A nanobody against a DNA-binding protein from Betaproteobacteria

Target sequence, possibly a single domain of the protein: MQTNDLAEKMLKEFGPLMGGEDLRRALGYRTSAALARAARMGAVGVAVFDIPNRRGKFALTVDVAAWLTSLRNRKV

Starting nanobody: QVQLVESGGGLVQAGGSLRLSCAASGIVDNIVAMGWYRQAPGKERELVAGIDTRYGSTYYADSVKGRFTISRDNAKNTVYLQMNSLKPEDTAVYYCAADDDSTDDDLYWGQGTQVTVSS

This is the structural model for those sequences.
Amino acid sequence: MQTNDLAEKMLKEFGPLMGGEDLRRALGYRTSAALARAARMGAVGVAVFDIPNRRGKFALTVDVAAWLTSLRNRKV
Amino acid sequence: QVQLVESGGGLVQAGGSLRLSCAASGIVDNIVAMGWYRQAPGKERELVAGIDTRYGSTYYADSVKGRFTISRDNAKNTVYLQMNSLKPEDTAVYYCAADDDSTDDDLYWGQGTQVTVSS
């Protein structure tokens, strides 16, 4: 697993927390509504969570990077 | 437009097994998740299991972990719920749901299939 290179690049670009359009695109959803519905159904492979008084879903950048790495390794 | 058709429900003795199927048809190219919910008489509908139909991540409610398995036919737009070690508490109408990434509307729902587990 090439764990550090992708996570380091993503931390530089997005910081430690991903949300909004950046998270939606990284998880492969066309709309924020689809991400929200998938999250309620438990069908998101990364831990997503709410932050009080903020709209939308959030995830830790390192978790998104690890998830993306796992998808690549499974398909190779 | 997505249509969901459930099948596989029925009457079974406690300890038995059933396999539910949910076939999605219509414009299915943008379905990103599917799942199973259930509703017992006098109770709220509850999530039982979910699957990311693109990447395969799965979720199970604690009450069914180790007994139920959600799966997907890669060649078809069909998901299954294998239900083993059934208990009377599993008696409910089971509903299939689909998350369509092309719309802001609510989930698509099937009409439901009855599962009855006798003691």

The site ran from target L27 to G45, mixing loop and helix, and also took in W67, L71 and R74. The nanobody met it mainly through its three binding loops, CDR1, CDR2 and CDR3. Residues are numbered sequentially along each chain, not by an antibody scheme. All structures here, and every gain, loss or tie, were computational estimates rather than measurements. Each round was compared with the parent sequence, the best design up to that point.

Round 1. D101H replaced a CDR3 aspartate that lay against target Y29, R30 and A34 and hydrogen-bonded to T31 and the backbone of R30 and T31. With this swap, the modelled complex seemed far more loosely bound. No reliable pose emerged. A small carboxylate is well suited to accepting backbone hydrogen bonds, and a bulkier ring probably could not take its place.

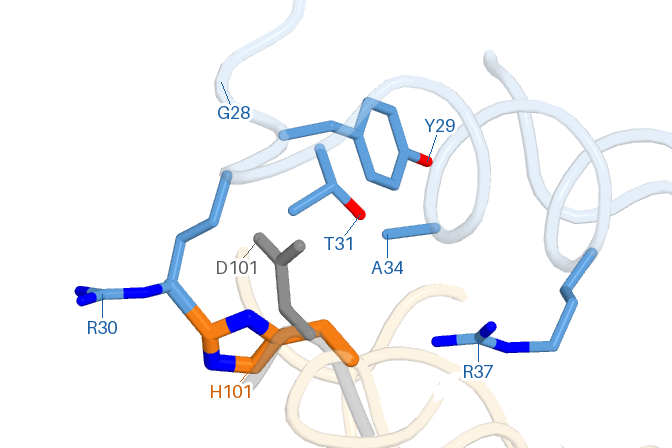
D101H near target Y29, R30, T31 and A34, with the old side chain gray, the new one orange and target residues blue. Here and below, any dashes link polar atoms that lie close in one sampled model; the text goes by what most predictions agree on, which may be fewer bonds.

Round 2. V32S+R54H changed two neighbors of target Y29. Binder V32 rested against it, while binder R54 packed on it and hydrogen-bonded to it and to the backbone of target L27 and G28. In predicted binding, the advantage went heavily to the parent sequence. The variant could not be placed with confidence. Either serine's smaller nonpolar surface or histidine's shorter reach could have been responsible.

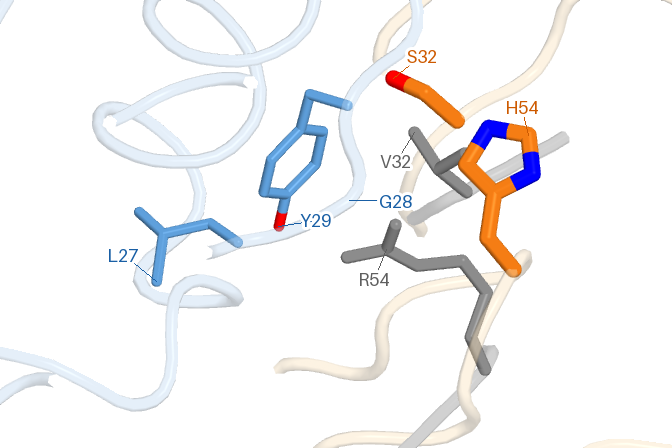
V32S+R54H beside target L27, G28 and Y29.

Round 3. D99E lengthened a CDR3 residue that touched target A34, formed a salt bridge with R37 and hydrogen-bonded to the backbone of A38. The variant was predicted to underperform the parent sequence by a wide margin. Its binding mode was uncertain. Since the charge was unchanged, the likely problem was fitting a longer acidic side chain against this largely nonpolar stretch of helix.

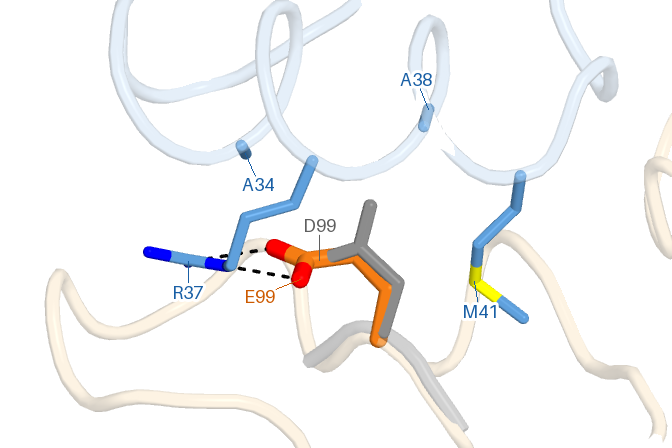
D99E with target A34, R37, A38 and M41.

Round 4. G50D+S57Q enlarged two CDR2 residues. Binder G50 only grazed target M41, and binder S57 brushed target V44, G45 and W67. With both swaps, the computed complex seemed much less tightly bound. No dependable pose was found. Crowding or a buried charge near the methionine was plausible, but the two swaps could not be separated.

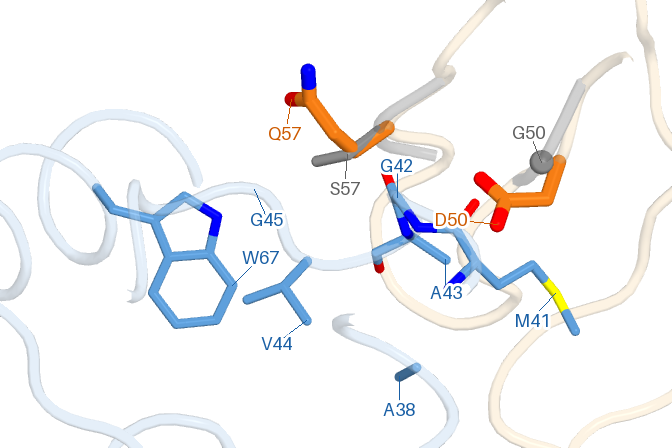
G50D+S57Q laid onto the parent's pose, near target M41, V44, G45 and W67.

Round 5. N30S shortened a CDR1 residue that hydrogen-bonded to target R30. Against the parent sequence, predicted binding was roughly a tie. Serine kept the bond, suggesting that either small polar side chain could serve. The swap was not carried forward.

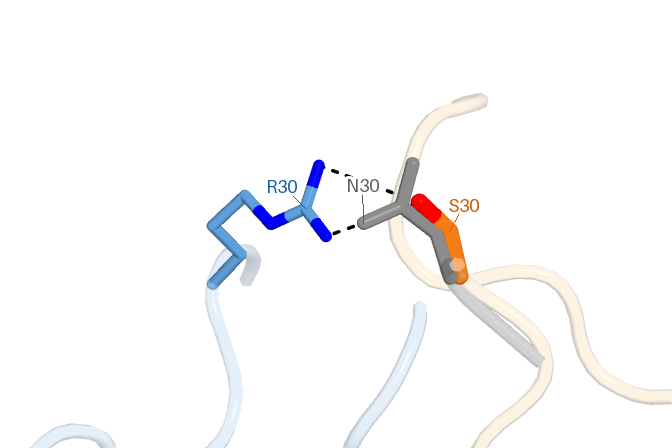
N30S beside target R30.

Round 6. Y59F+L107R altered a CDR2 tyrosine lying on target G42 and a CDR3 leucine lying on target R37 and M41. The pair fell far short of the parent sequence in the prediction. The model gave no trustworthy pose. A new positive charge beside target R37 may have been repelled, although the missing tyrosine hydroxyl could also have mattered.

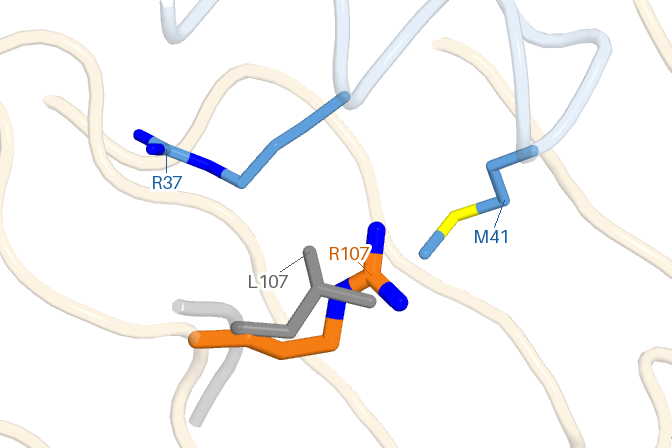
L107R near target R37 and M41.

Round 7. D105F+L107Q changed that same leucine and a CDR3 aspartate whose backbone hydrogen-bonded to target R37. With these swaps, the complex was predicted to be far looser. Its arrangement was unresolved. Glutamine may have suited target M41 less well than leucine did, or the large phenyl ring may have disturbed the loop.

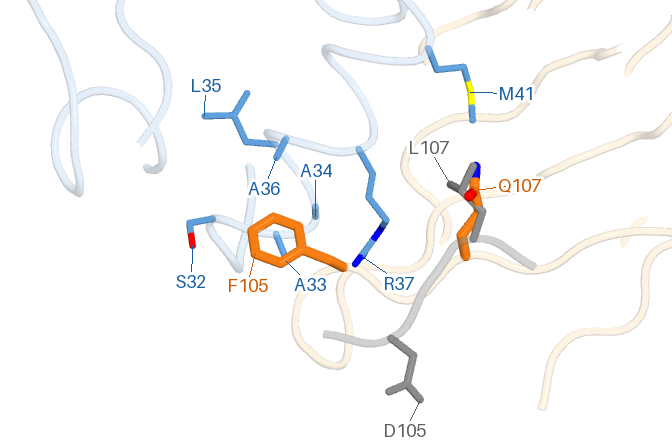
D105F+L107Q overlaid on the parent's pose, with target A33, A34, R37 and M41.

Round 8. D101Y put an aromatic residue in place of the aspartate bonded to target R30 and T31. The parent sequence held a large advantage in computed binding. As with histidine, no convincing pose appeared, strengthening the inference that this spot called for a compact hydrogen-bond acceptor.

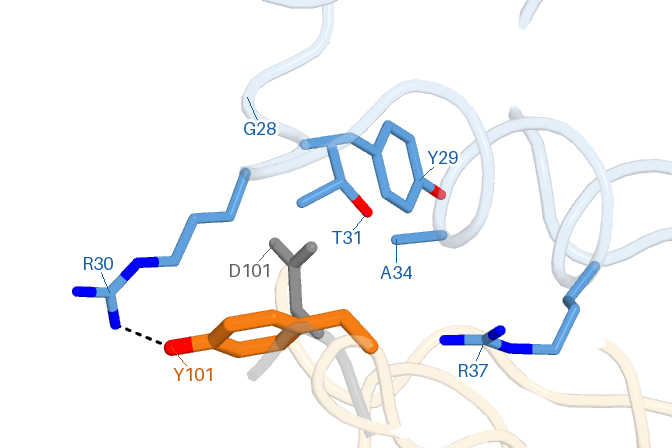
D101Y with target Y29, R30, T31 and A34.

Round 9. Y55V replaced a CDR2 tyrosine that packed against target W67 and L71 and used its backbone to hydrogen-bond to target R74. The variant greatly underperformed the parent sequence in the model. Valine retained the L71 contact and the backbone bond but no longer reached W67. Packing against the tryptophan therefore appeared important.

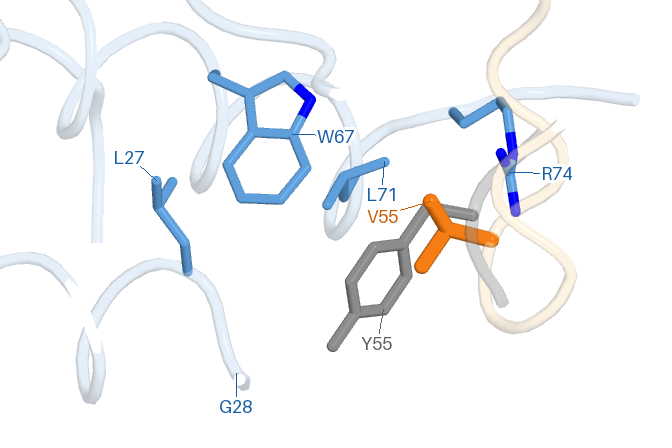
Y55V near target W67, L71 and R74.

Round 10. R54K+D99N made two conservative swaps, at the arginine bonded to target L27, G28 and Y29 and at the aspartate paired with target R37. With them, the modelled complex seemed far more weakly held. No pose was well supported. Lysine offered fewer hydrogen-bond donors and asparagine could not form a salt bridge, but this round did not show which mattered.

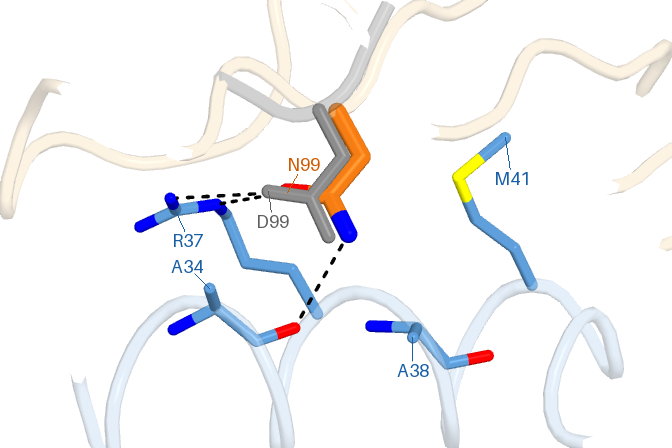
D99N with target A34, R37, A38 and M41.

Round 11. Y55W+D101Y enlarged the ring on target W67 and L71 and again replaced the aspartate at target R30 and T31. Predicted binding strongly favored the parent sequence. The variant had no settled pose. D101Y alone had done the same, so little could be learned about tryptophan at binder position 55.

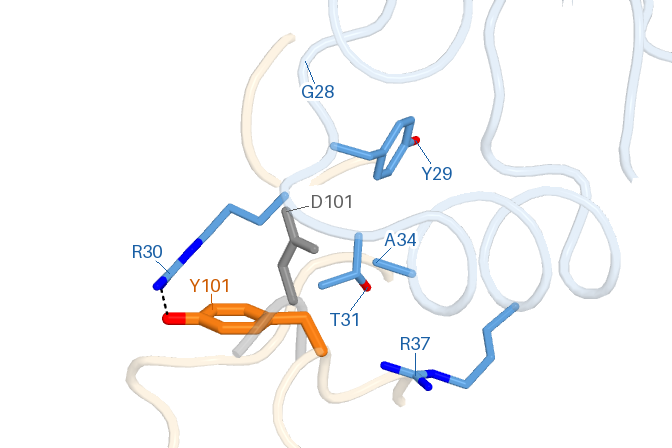
D101Y beside target Y29, R30, T31 and A34.

Round 12. D99I exchanged the aspartate that contacted target A34, R37 and A38 for a branched hydrocarbon. The variant was predicted to outperform the parent sequence, and took its place. Isoleucine gave up the salt bridge and hydrogen bond but packed on target A34, R37, A38 and M41. Backbone bonds to target R37 were lost at binder D100 and T103 and gained at D104. Covering the alanines, the methionine and the arginine's aliphatic stem was apparently worth more than pairing charges.

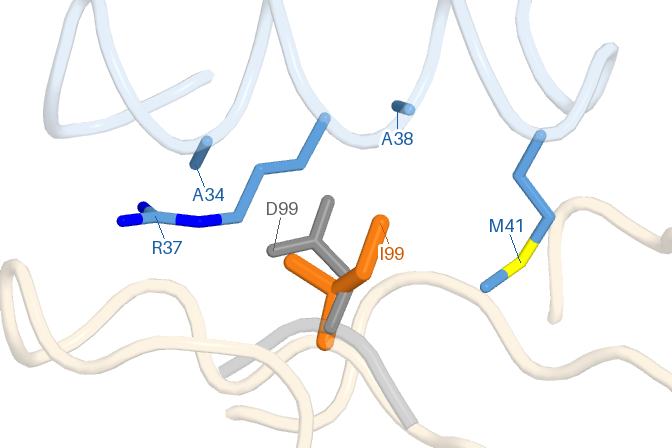
D99I among target A34, R37, A38 and M41.

Round 13. D100T changed a CDR3 residue that by then had no persistent contact with the target. With this swap, the computed complex seemed more loosely bound. Threonine only skimmed target A34, and binder D105 gained contacts with target T31 and A33. However, binder I99 lost target A34, while binder D104 and L107 lost target R37. The aspartate had probably helped to shape the loop.

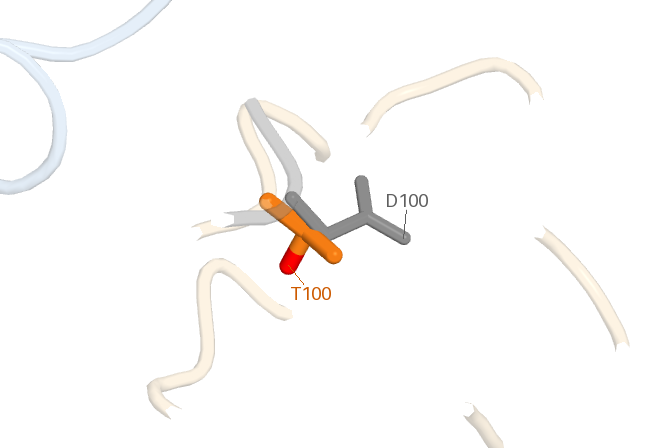
D100T, with no target residue close enough to be drawn.

Round 14. S57D added a charge to a CDR2 position that lightly touched target A43, V44 and G45. In predicted binding, the advantage went to the variant, which became the parent sequence. The aspartate packed on target G45, hydrogen-bonded to W67 and formed a salt bridge with R74. Its carboxylate seemed to engage partners that serine had left unused.

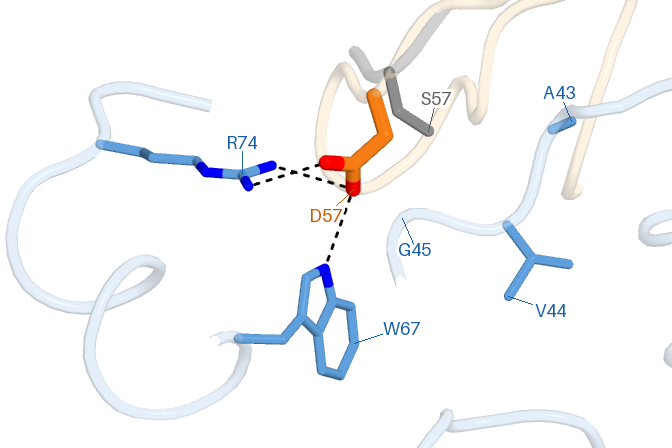
S57D with target A43, V44, G45, W67 and R74.

Round 15. R54K, this time alone, replaced the arginine that lay on target Y29 and bonded to it and to the L27 and G28 backbone. The variant ranked far below the parent sequence in computed binding. No reliable pose remained. Positive charge was evidently not enough, and arginine's flat guanidinium group, able to donate in several directions, was the likely requirement.

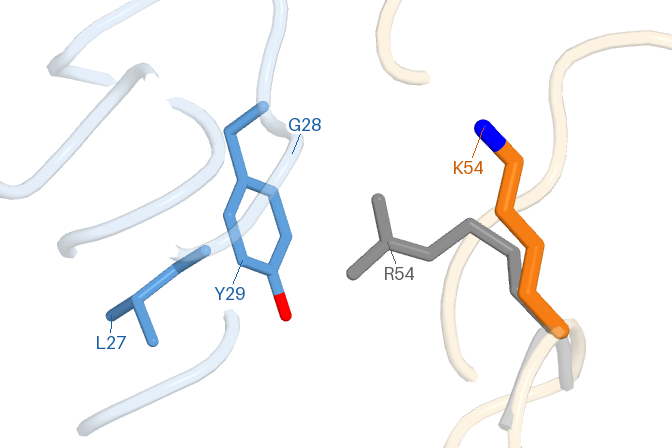
R54K near target L27, G28 and Y29.

Round 16. A97G removed a methyl group at the base of CDR3, on the fringe of target M41. With this swap, the modelled complex seemed about as tightly bound. Glycine kept the same faint contact, so the methyl probably contributed little. The parent sequence was retained.

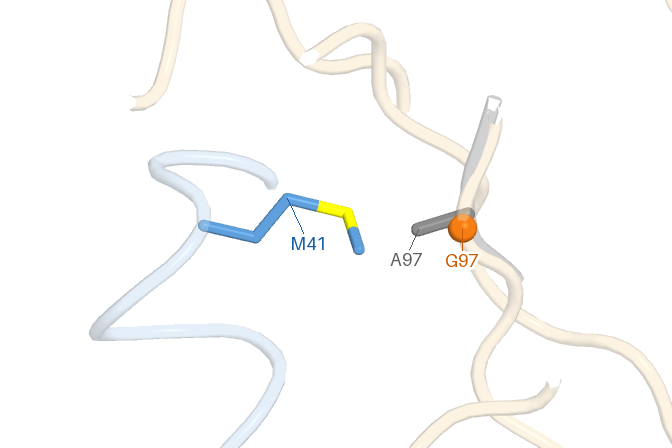
A97G beside target M41.

Round 17. D57P+I99D replaced the aspartate engaging target G45, W67 and R74 and the isoleucine covering target A34, R37, A38 and M41. The predicted advantage lay with the parent sequence, and it was large. Proline kept only the G45 contact. Binder D99 recovered its original polar bonds, and D100 its backbone bond to target R37, but the packing on A38 and M41 was gone. The loss was consistent with undoing both earlier gains, though each swap's share was unknown.

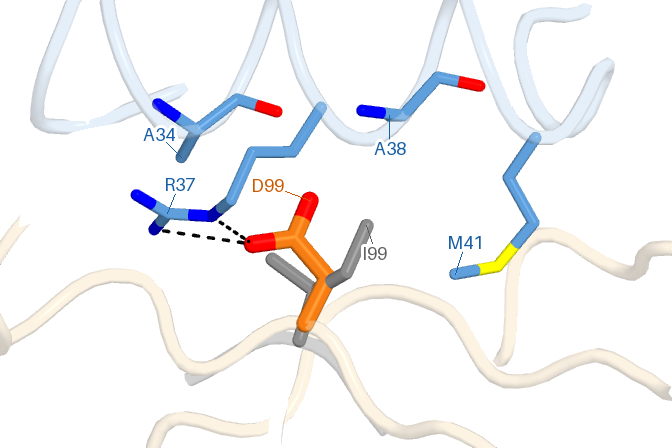
I99D with target A34, R37, A38 and M41.

Round 18. Y55F+D105A removed the hydroxyl from the ring on target W67 and L71 and trimmed the aspartate whose backbone bonded to target R37. The pair outperformed the parent sequence in the prediction and was kept. Phenylalanine preserved the tyrosine's contacts, while alanine lost the backbone bond and merely brushed target T31, A33, A34 and R37. Binder D101 regained a hydrogen bond to target T31, and binder L107 lost target M41. These shifts did not clearly explain the gain, and neither swap could be credited alone.

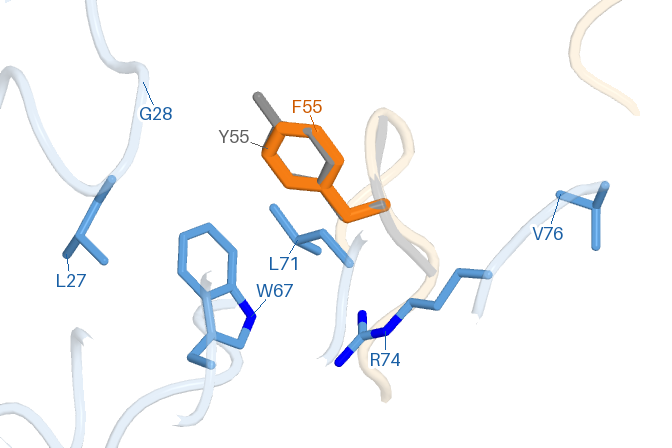
Y55F near target W67, L71 and R74.

The best design overall carried Y55F+S57D+D99I+D105A. It was predicted to bind far better than the starting nanobody, through a confidently modelled interface.

Final sequence: QVQLVESGGGLVQAGGSLRLSCAASGIVDNIVAMGWYRQAPGKERELVAGIDTRFGDTYYADSVKGRFTISRDNAKNTVYLQMNSLKPEDTAVYYCAAIDDSTDADLYWGQGTQVTVSS

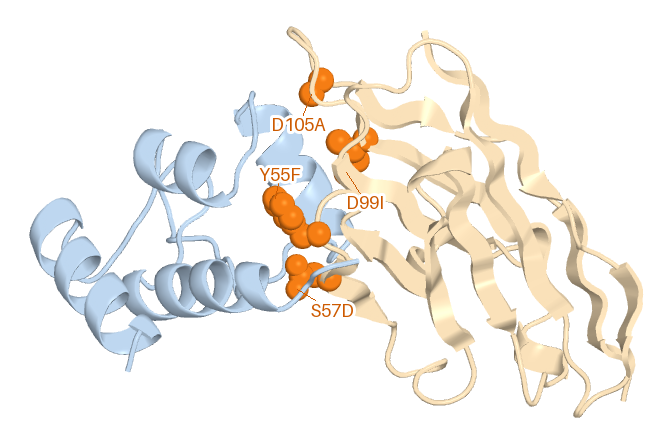
The final complex, with the target pale blue, the binder pale orange and the side chains that differ from the start as orange spheres.

For this target, the predictions favored two precise polar anchors on the L27 to T31 stretch: arginine at binder position 54 and aspartate at 101. They also favored an aromatic ring at binder 55 against target W67 and L71, a short acid at binder 57 facing target W67 and R74, and a branched nonpolar side chain at binder 99 over target A34, R37, A38 and M41. Binder V32, L47, Y59 and L107 supplied the surrounding packing, though none was tested alone, and positions 30 and 97 tolerated smaller residues. The predictions argued against rings at binder 101, lysine at 54, valine at 55, glutamate at 99 and threonine at 100, a position that seemed to matter even without steadily touching the target.